A binder for this site must satisfy two kinds of chemistry at once: helices crowded with acidic and basic side chains, and nonpolar patches that extend into a long loop. The target is a Microbacterium transcriptional regulator with an XRE-family helix-turn-helix domain, and the binder is an 89-residue minibinder that meets it with two helices. All structures and binding effects described here are computed predictions rather than measurements.

Target sequence: MILVRQEIGDVLRDLRLQKGRTLRQVASRASVALGYLSEVERGQKEASSEILAAVAEALDVPISNIMREVGDRISVLEGLPVISDVVPDDIAGLDPDLVAPELSLR

Starting binder: SRAEKKLERYLKRLERALKKVERYYKSKKAKLKEAEEDLEELEGSGDSSFEERKEMTKEQIKILKSNIKLYERIIERLKKLIKIVRKAQ

Each design derives from the parent sequence, the best one found up to that point, and its substitutions are carried forward only if it improves on that parent. Target residues are identified as such; all others belong to the binder.

## Design 1: R77K

R77K replaces an arginine in helix 2 that grazes target Leu105 and Arg106. The variant shows no predicted gain or loss, so the parent stands. Lys77 hydrogen-bonds to the backbone of target Ser104 and rests against target Leu105, apparently without net benefit.

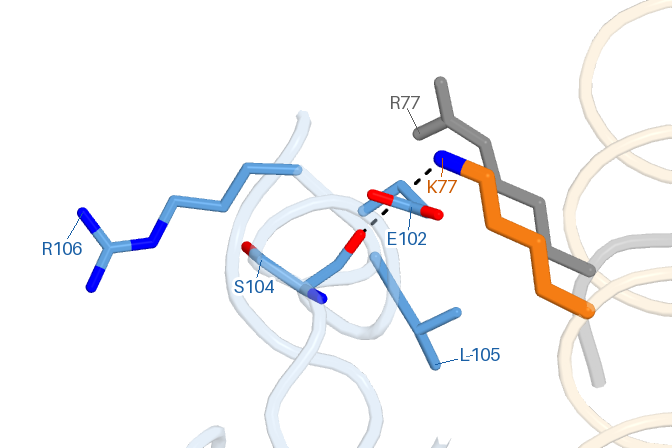
R77K near target Ser104, Leu105 and Arg106, with the old side chain in gray, the new in orange and target residues in blue. Dashes in these pictures mark polar contacts in a single prediction; the text counts only contacts that most of the models share.

## Design 2: L7Y/N67W/R73E

Leu7 in helix 1 contacts target Ile91; in helix 2, Asn67 contacts target Leu77 and Arg73 has no lasting partner. Together, the substitutions reduce predicted affinity. Tyr7 adds contacts with target Pro88 and Asp90, and Trp67 keeps target Leu77, but Ile63 loses target Leu3. The added bulk may disturb neighboring packing.

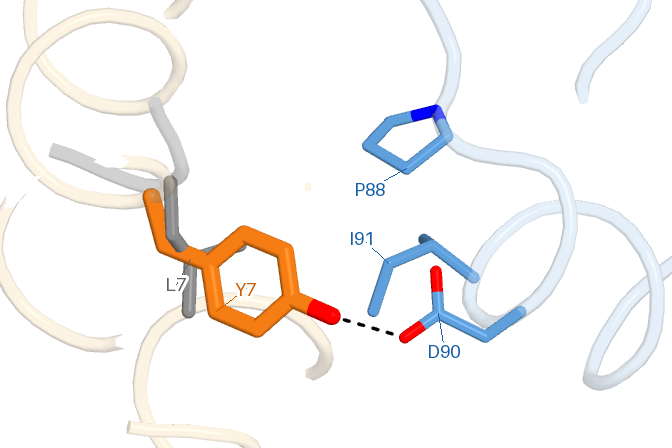
L7Y with target Pro88, Asp90 and Ile91, the old binder overlaid on the new pose.

## Design 3: Y10G/Y24N/S27H

Along helix 1, Tyr10 skims the target loop, Tyr24 lies against target Arg73 and Val76, and Ser27 hydrogen-bonds to target Asp14. The combination is predicted to be highly detrimental to binding. No reliable complex emerges. Removing two aromatic rings and placing glycine in a helix are plausible causes, but cannot be separated.

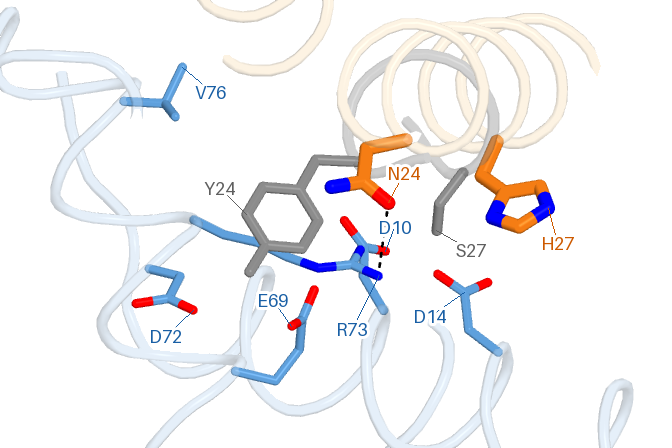
Y24N and S27H with target Asp14, Arg73 and Val76.

## Design 4: E34D

E34D shortens a helix 1 side chain that forms a salt bridge with target Arg13. The modelled interaction matches that of the parent sequence. Asp34 keeps the bridge, and Gln60 gains a hydrogen bond to target Gln44. Charge seems to matter more than reach here.

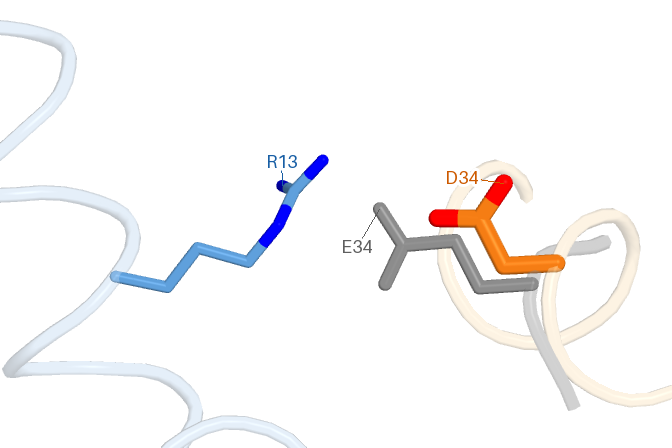
E34D beside target Arg13.

## Design 5: L81Q

Leu81 in helix 2 makes only glancing contact with target Ile83 and Leu103. Applied to the parent sequence, L81Q is predicted to favor binding, and it is carried forward. Gln81 merely brushes target Leu98, so its contacts do not explain the gain. A polar amide may suit a poorly buried position better than leucine does.

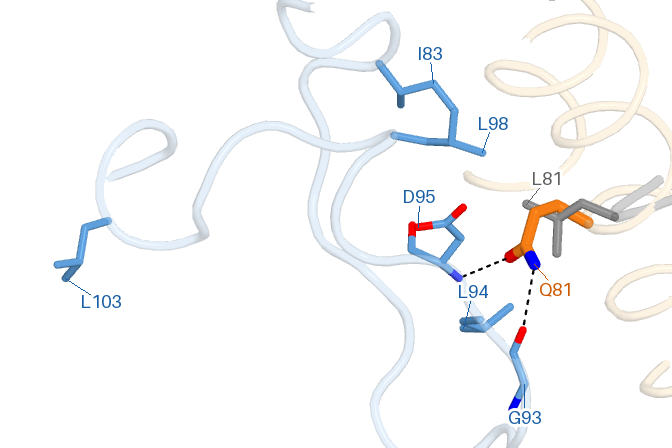
L81Q among target Ile83, Asp95, Leu98 and Leu103.

## Design 6: K6R/Y24W/I63V

Lys6 in helix 1 grazes target Pro88, Tyr24 covers target Asp72, Arg73 and Val76, and Ile63 in helix 2 meets target Leu3. The variant is expected to bind less strongly than its parent. Arg6 pairs with target Asp90, and Trp24 and Val63 keep their predecessors' partners, but Tyr71 loses target Val76. Crowding by the indole or thinner packing by valine could be responsible.

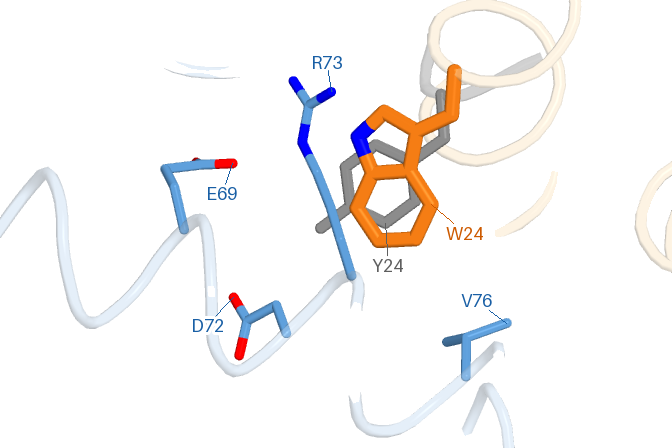
Y24W with target Glu69, Asp72, Arg73 and Val76.

## Design 7: Y24W/Q60E/A88L

Tyr24 changes alongside two helix 2 residues: Gln60, which hydrogen-bonds to target Gln44 and the backbone of target Arg42, and Ala88, which touches target Ile91. The variant is predicted to bind worse and is dropped. Trp24 hydrogen-bonds to target Glu69, Glu60 forms a salt bridge with target Arg42, and Leu88 reaches target Leu94 and Leu98. These seemingly favorable contacts leave the loss unexplained.

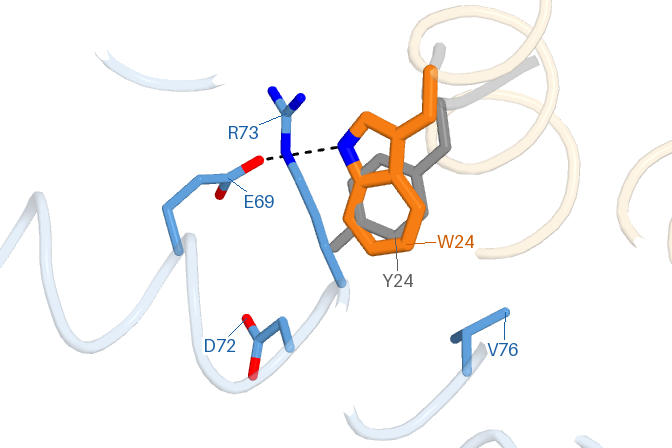
Y24W beside target Glu69, Asp72, Arg73 and Val76.

## Design 8: D38A

D38A removes the helix 1 carboxylate paired with target Arg42. The substitution sharply reduces predicted affinity. The binder can no longer be placed with confidence, and because only one residue changes, this salt bridge is probably an anchor of the interface.

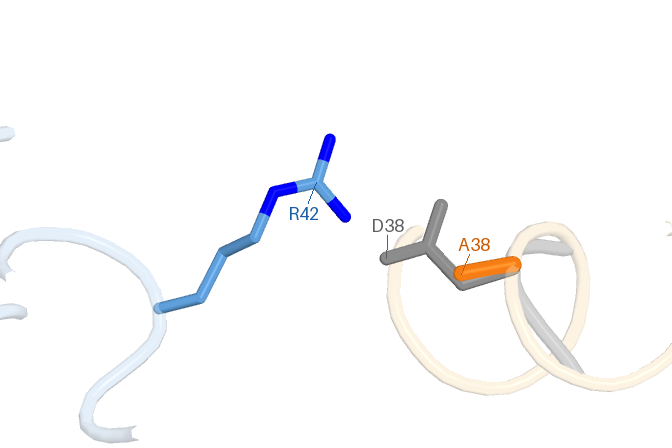
D38A and target Arg42, with the variant overlaid on the earlier pose.

## Design 9: K6R/Y24W/K28Q

Lys6 borders target Pro88, Tyr24 occupies the patch around target Val76, and Lys28 in helix 1 bridges target Glu7 and Asp10. The set is predicted to be neutral for binding and is not retained. Gln28 keeps a hydrogen bond to target Asp10, while Arg6 gains a salt bridge to target Asp90. Tyr71 again loses target Val76, and Asn67 trades target Leu77 for target Glu7. Gains and losses may cancel.

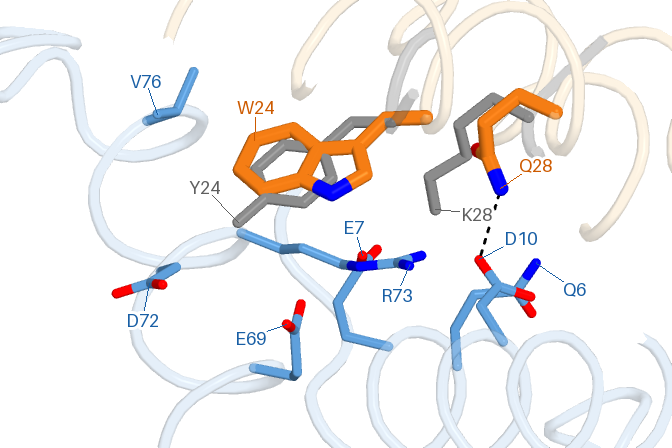
Y24W and K28Q with target Glu7, Asp10, Arg73 and Val76.

## Design 10: N67M

N67M replaces the small amide lying against target Leu77 with a longer, nonpolar chain. The computed interaction is far weaker than the parent's. The binder shifts, leaving Met67 only loosely near the target's N-terminus and target Glu7. Despite the neighboring leucine, this position may need a compact or polar residue.

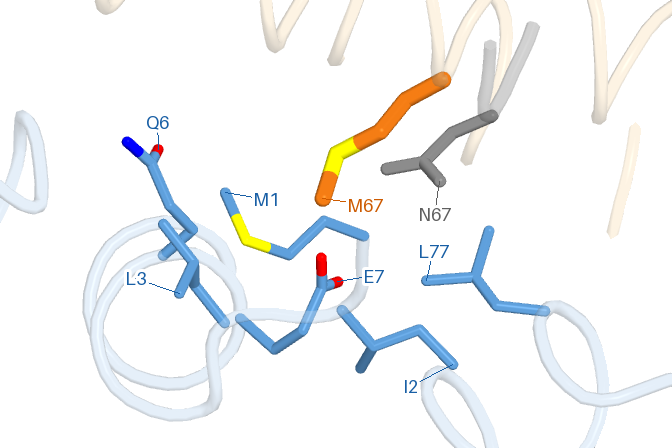
N67M among target Met1, Leu3, Glu7 and Leu77.

## Design 11: Y10F/Y24R/N67F

In the parent, Tyr10 contacts target Ile83 and Pro88, Tyr24 sits against target Arg73 and its neighbors, and Asn67 meets target Leu77. These substitutions strongly disfavor predicted binding. No dependable binding mode is found. Phe67 may repeat the difficulty seen with methionine, and Arg24 may be repelled by target Arg73, though neither is tested alone.

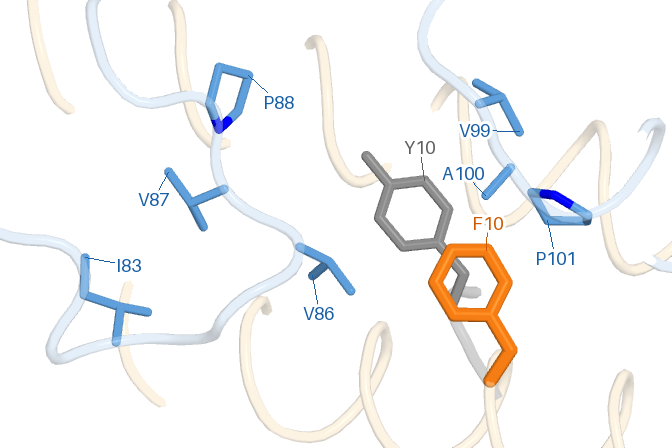
Y10F with target Ile83, Pro88 and Val99.

## Design 12: L14A

L14A trims a helix 1 leucine resting on target Ile83. The variant is modelled to bind about as strongly as the parent, which is kept. Ala14 scarcely reaches target Ile83, suggesting that this hydrophobic contact contributes little on its own.

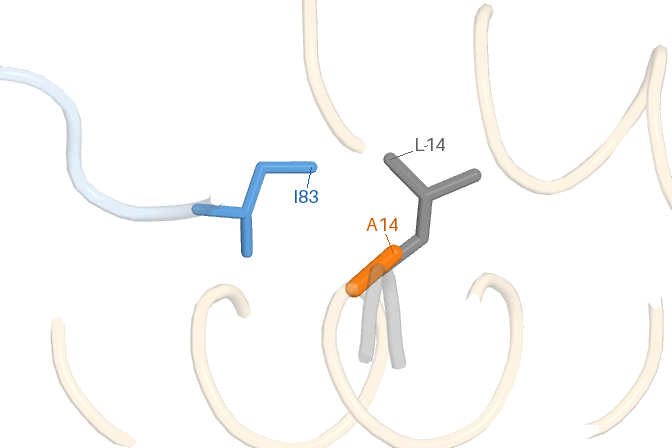
L14A beside target Ile83.

## Design 13: R23K

Arg23 in helix 1 pairs with target Glu69 while lying near the like charge of target Arg73. The R23K variant is discarded, with poorer predicted binding. Lys23 has the same neighbors, so the contacts offer no clear cause; the broader guanidinium group may provide better hydrogen-bond geometry.

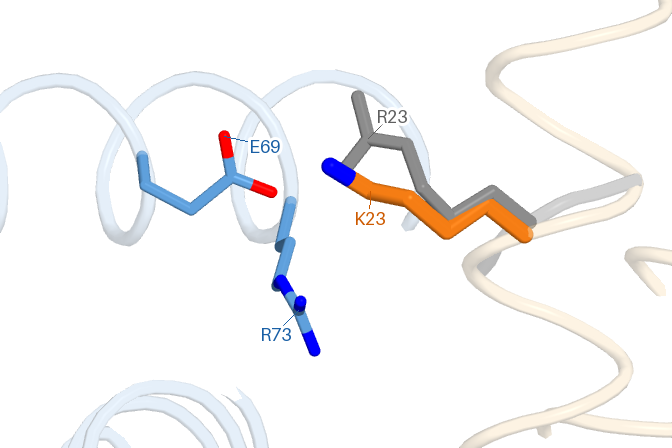
R23K with target Glu69 and Arg73.

## Design 14: L7E/A17L/E59R

On helix 1, Leu7 contacts target Pro88 and Ile91 and Ala17 contacts target Val82, while Glu59 on helix 2 has no stable partner. The substitutions greatly reduce predicted affinity. Glu7 only grazes target Pro88, Leu17 moves to target Pro81, Leu14 loses target Ile83, and Arg59 remains unengaged. A charge facing nonpolar residues and extra bulk at position 17 may together loosen the hold on the loop.

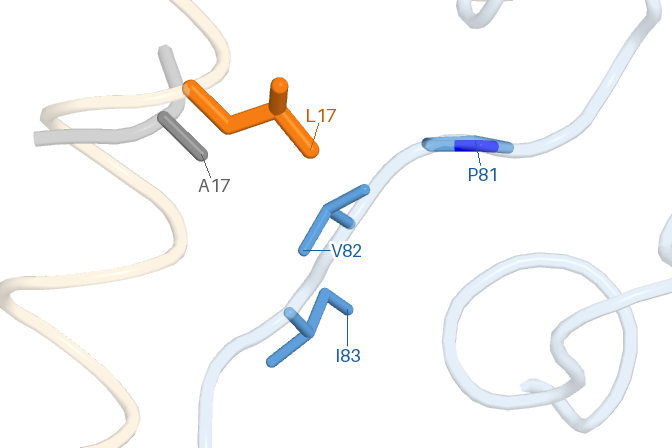
A17L with target Pro81, Val82 and Ile83.

## Design 15: L64K

Leu64 in helix 2 lies just within reach of target Gln6. L64K is predicted to be beneficial for binding and joins the parent sequence. Lys64 both lies along target Gln6 and hydrogen-bonds to it, while Lys31 moves its salt bridge from target Asp10 to target Asp14. Lysine probably suits this polar neighbor by offering a donor at the end of an aliphatic chain.

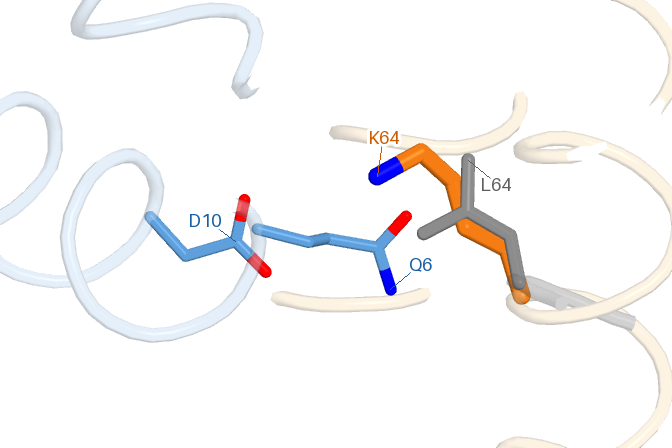
L64K with target Gln6 and Asp10.

## Design 16: Y24W

Y24W alone enlarges the ring covering target Asp72, Arg73 and Val76. Carrying it, the binder forms a weaker modelled interaction than the parent does. Trp24 keeps these contacts and hydrogen-bonds to target Glu69, but Tyr71 loses target Val76 and Lys31 approaches the positive charge of target Arg73. In this background, accommodating the indole seems to cost more than it returns.

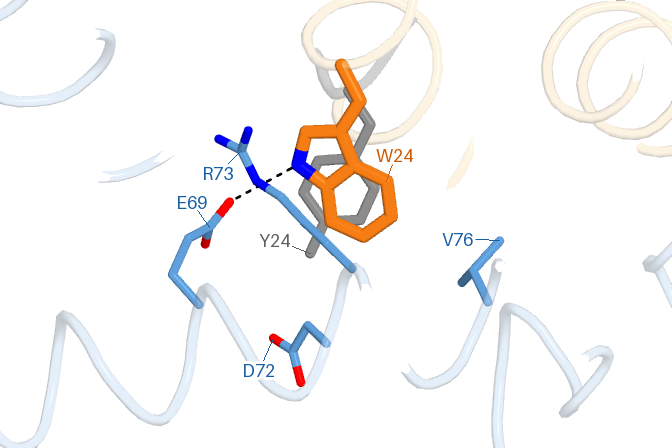
Y24W against target Glu69, Asp72, Arg73 and Val76.

## Design 17: A17E/Q60K/Y71W

Ala17 touches target Val82, Gln60 hydrogen-bonds to the backbone of target Arg42 and Gly43, and Tyr71 in helix 2 covers target Val76 and Leu77. The combination is computed to disfavor binding severely. No trustworthy arrangement results. An acid beside valine, a lysine beside arginine and an oversized ring are all possible liabilities.

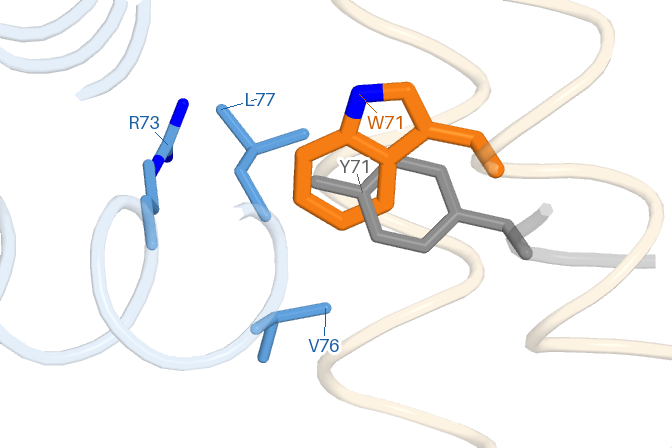
Y71W with target Arg73, Val76 and Leu77.

## Design 18: K6R/Y24W/K31Y

Lys6 now rests on target Pro88, Tyr24 holds its usual patch, and Lys31 in helix 1 lies across target Asp10 and Arg13 while pairing with target Asp14. The variant is predicted to bind more strongly and becomes the parent sequence. Tyr31 lies against all three target partners of Lys31 and hydrogen-bonds to target Asp14. Trp24 keeps its patch, and Arg6 has no persistent contact. Elsewhere, binder Arg13 and Glu34 gain salt bridges to target Glu102 and Arg42, respectively, while Arg23 loses target Glu69 and Tyr71 loses target Val76.

Since Y24W alone is unfavorable in the same parent, the gain requires one or both of its companions. Tyr31 is the likelier contributor, as its neutral ring can span mixed charges and would avoid the repulsion between Lys31 and target Arg73 suggested by design 16.

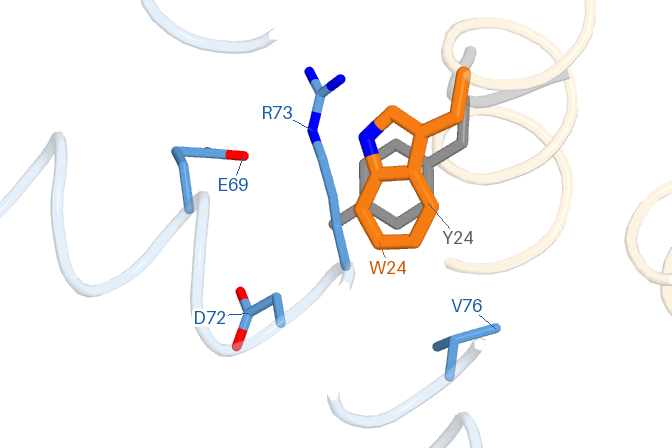
Y24W near target Glu69, Asp72, Arg73 and Val76.

## Design 19: A30I

A30I enlarges a helix 1 residue that makes no sustained contact with the target. The variant brings neither gain nor loss in predicted binding and is not kept. Ile30 is equally unengaged, which probably explains the indifference.

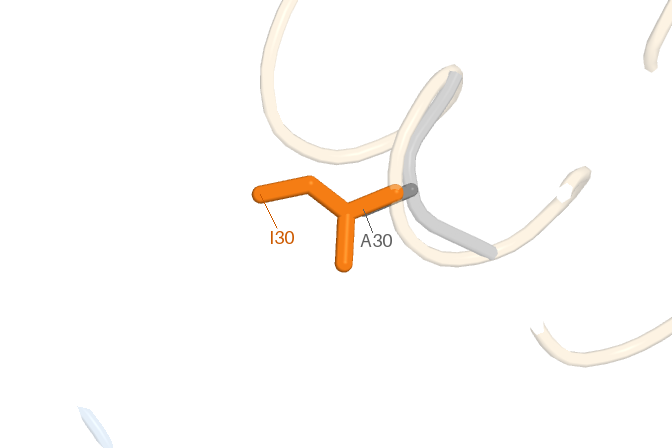
A30I, with no target residue close enough to be drawn.

## What the predictions favor

The best sequence overall is design 18, which carries K6R/Y24W/K31Y/L64K/L81Q. It is predicted to bind far better than the starting binder, through a confidently modelled interface.

Final binder: SRAEKRLERYLKRLERALKKVERWYKSKKAYLKEAEEDLEELEGSGDSSFEERKEMTKEQIKIKKSNIKLYERIIERLKKQIKIVRKAQ

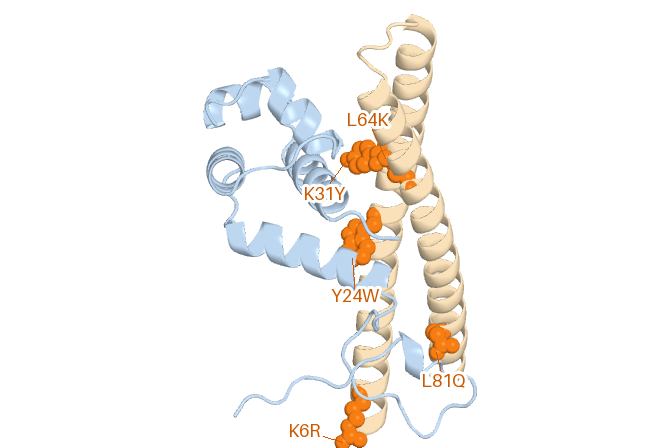
The final complex, with the target in pale blue, the binder in pale orange and side chains that differ from the start as orange spheres.

Against the target's charged helices, the predictions favor an acid at binder position 38, the clearest single anchor, facing target Arg42. Either acid serves at position 34. Ser27, Lys28 and Tyr31 engage the acidic strip of target Glu7, Asp10 and Asp14, although tyrosine's benefit is inferred from a combination. Arginine is preferred to lysine at position 23, even though its salt bridge is absent from the final complex. An aromatic ring at position 24 covers target Arg73 and Val76, with tryptophan part of an improvement only alongside K6R/K31Y.

On helix 2, the favored changes turn lightly engaged leucines into polar residues: Lys64 for target Gln6, and Gln81, which in the final model hydrogen-bonds to the backbone of target Gly93 and Asp95. Gln60 supplies further backbone bonds, Ile63 meets target Met1 and Leu3, and a compact Asn67 joins Leu70 and Tyr71 around target Leu77. The target loop is met by nonpolar surfaces from Leu7, Tyr10, Ile84 and Ala88, while binder Arg9 and Arg13 pair with target Asp85.

The predictions argue against removing the acid at position 38 or placing large hydrophobic residues at 67. Less certainly, because the evidence comes from combined substitutions, they disfavor charge at 7, larger residues at 17, nonaromatic residues at 24 and either charge at 60. A new contact is not sufficient in itself, and each substitution is best judged together with what its neighbors lose.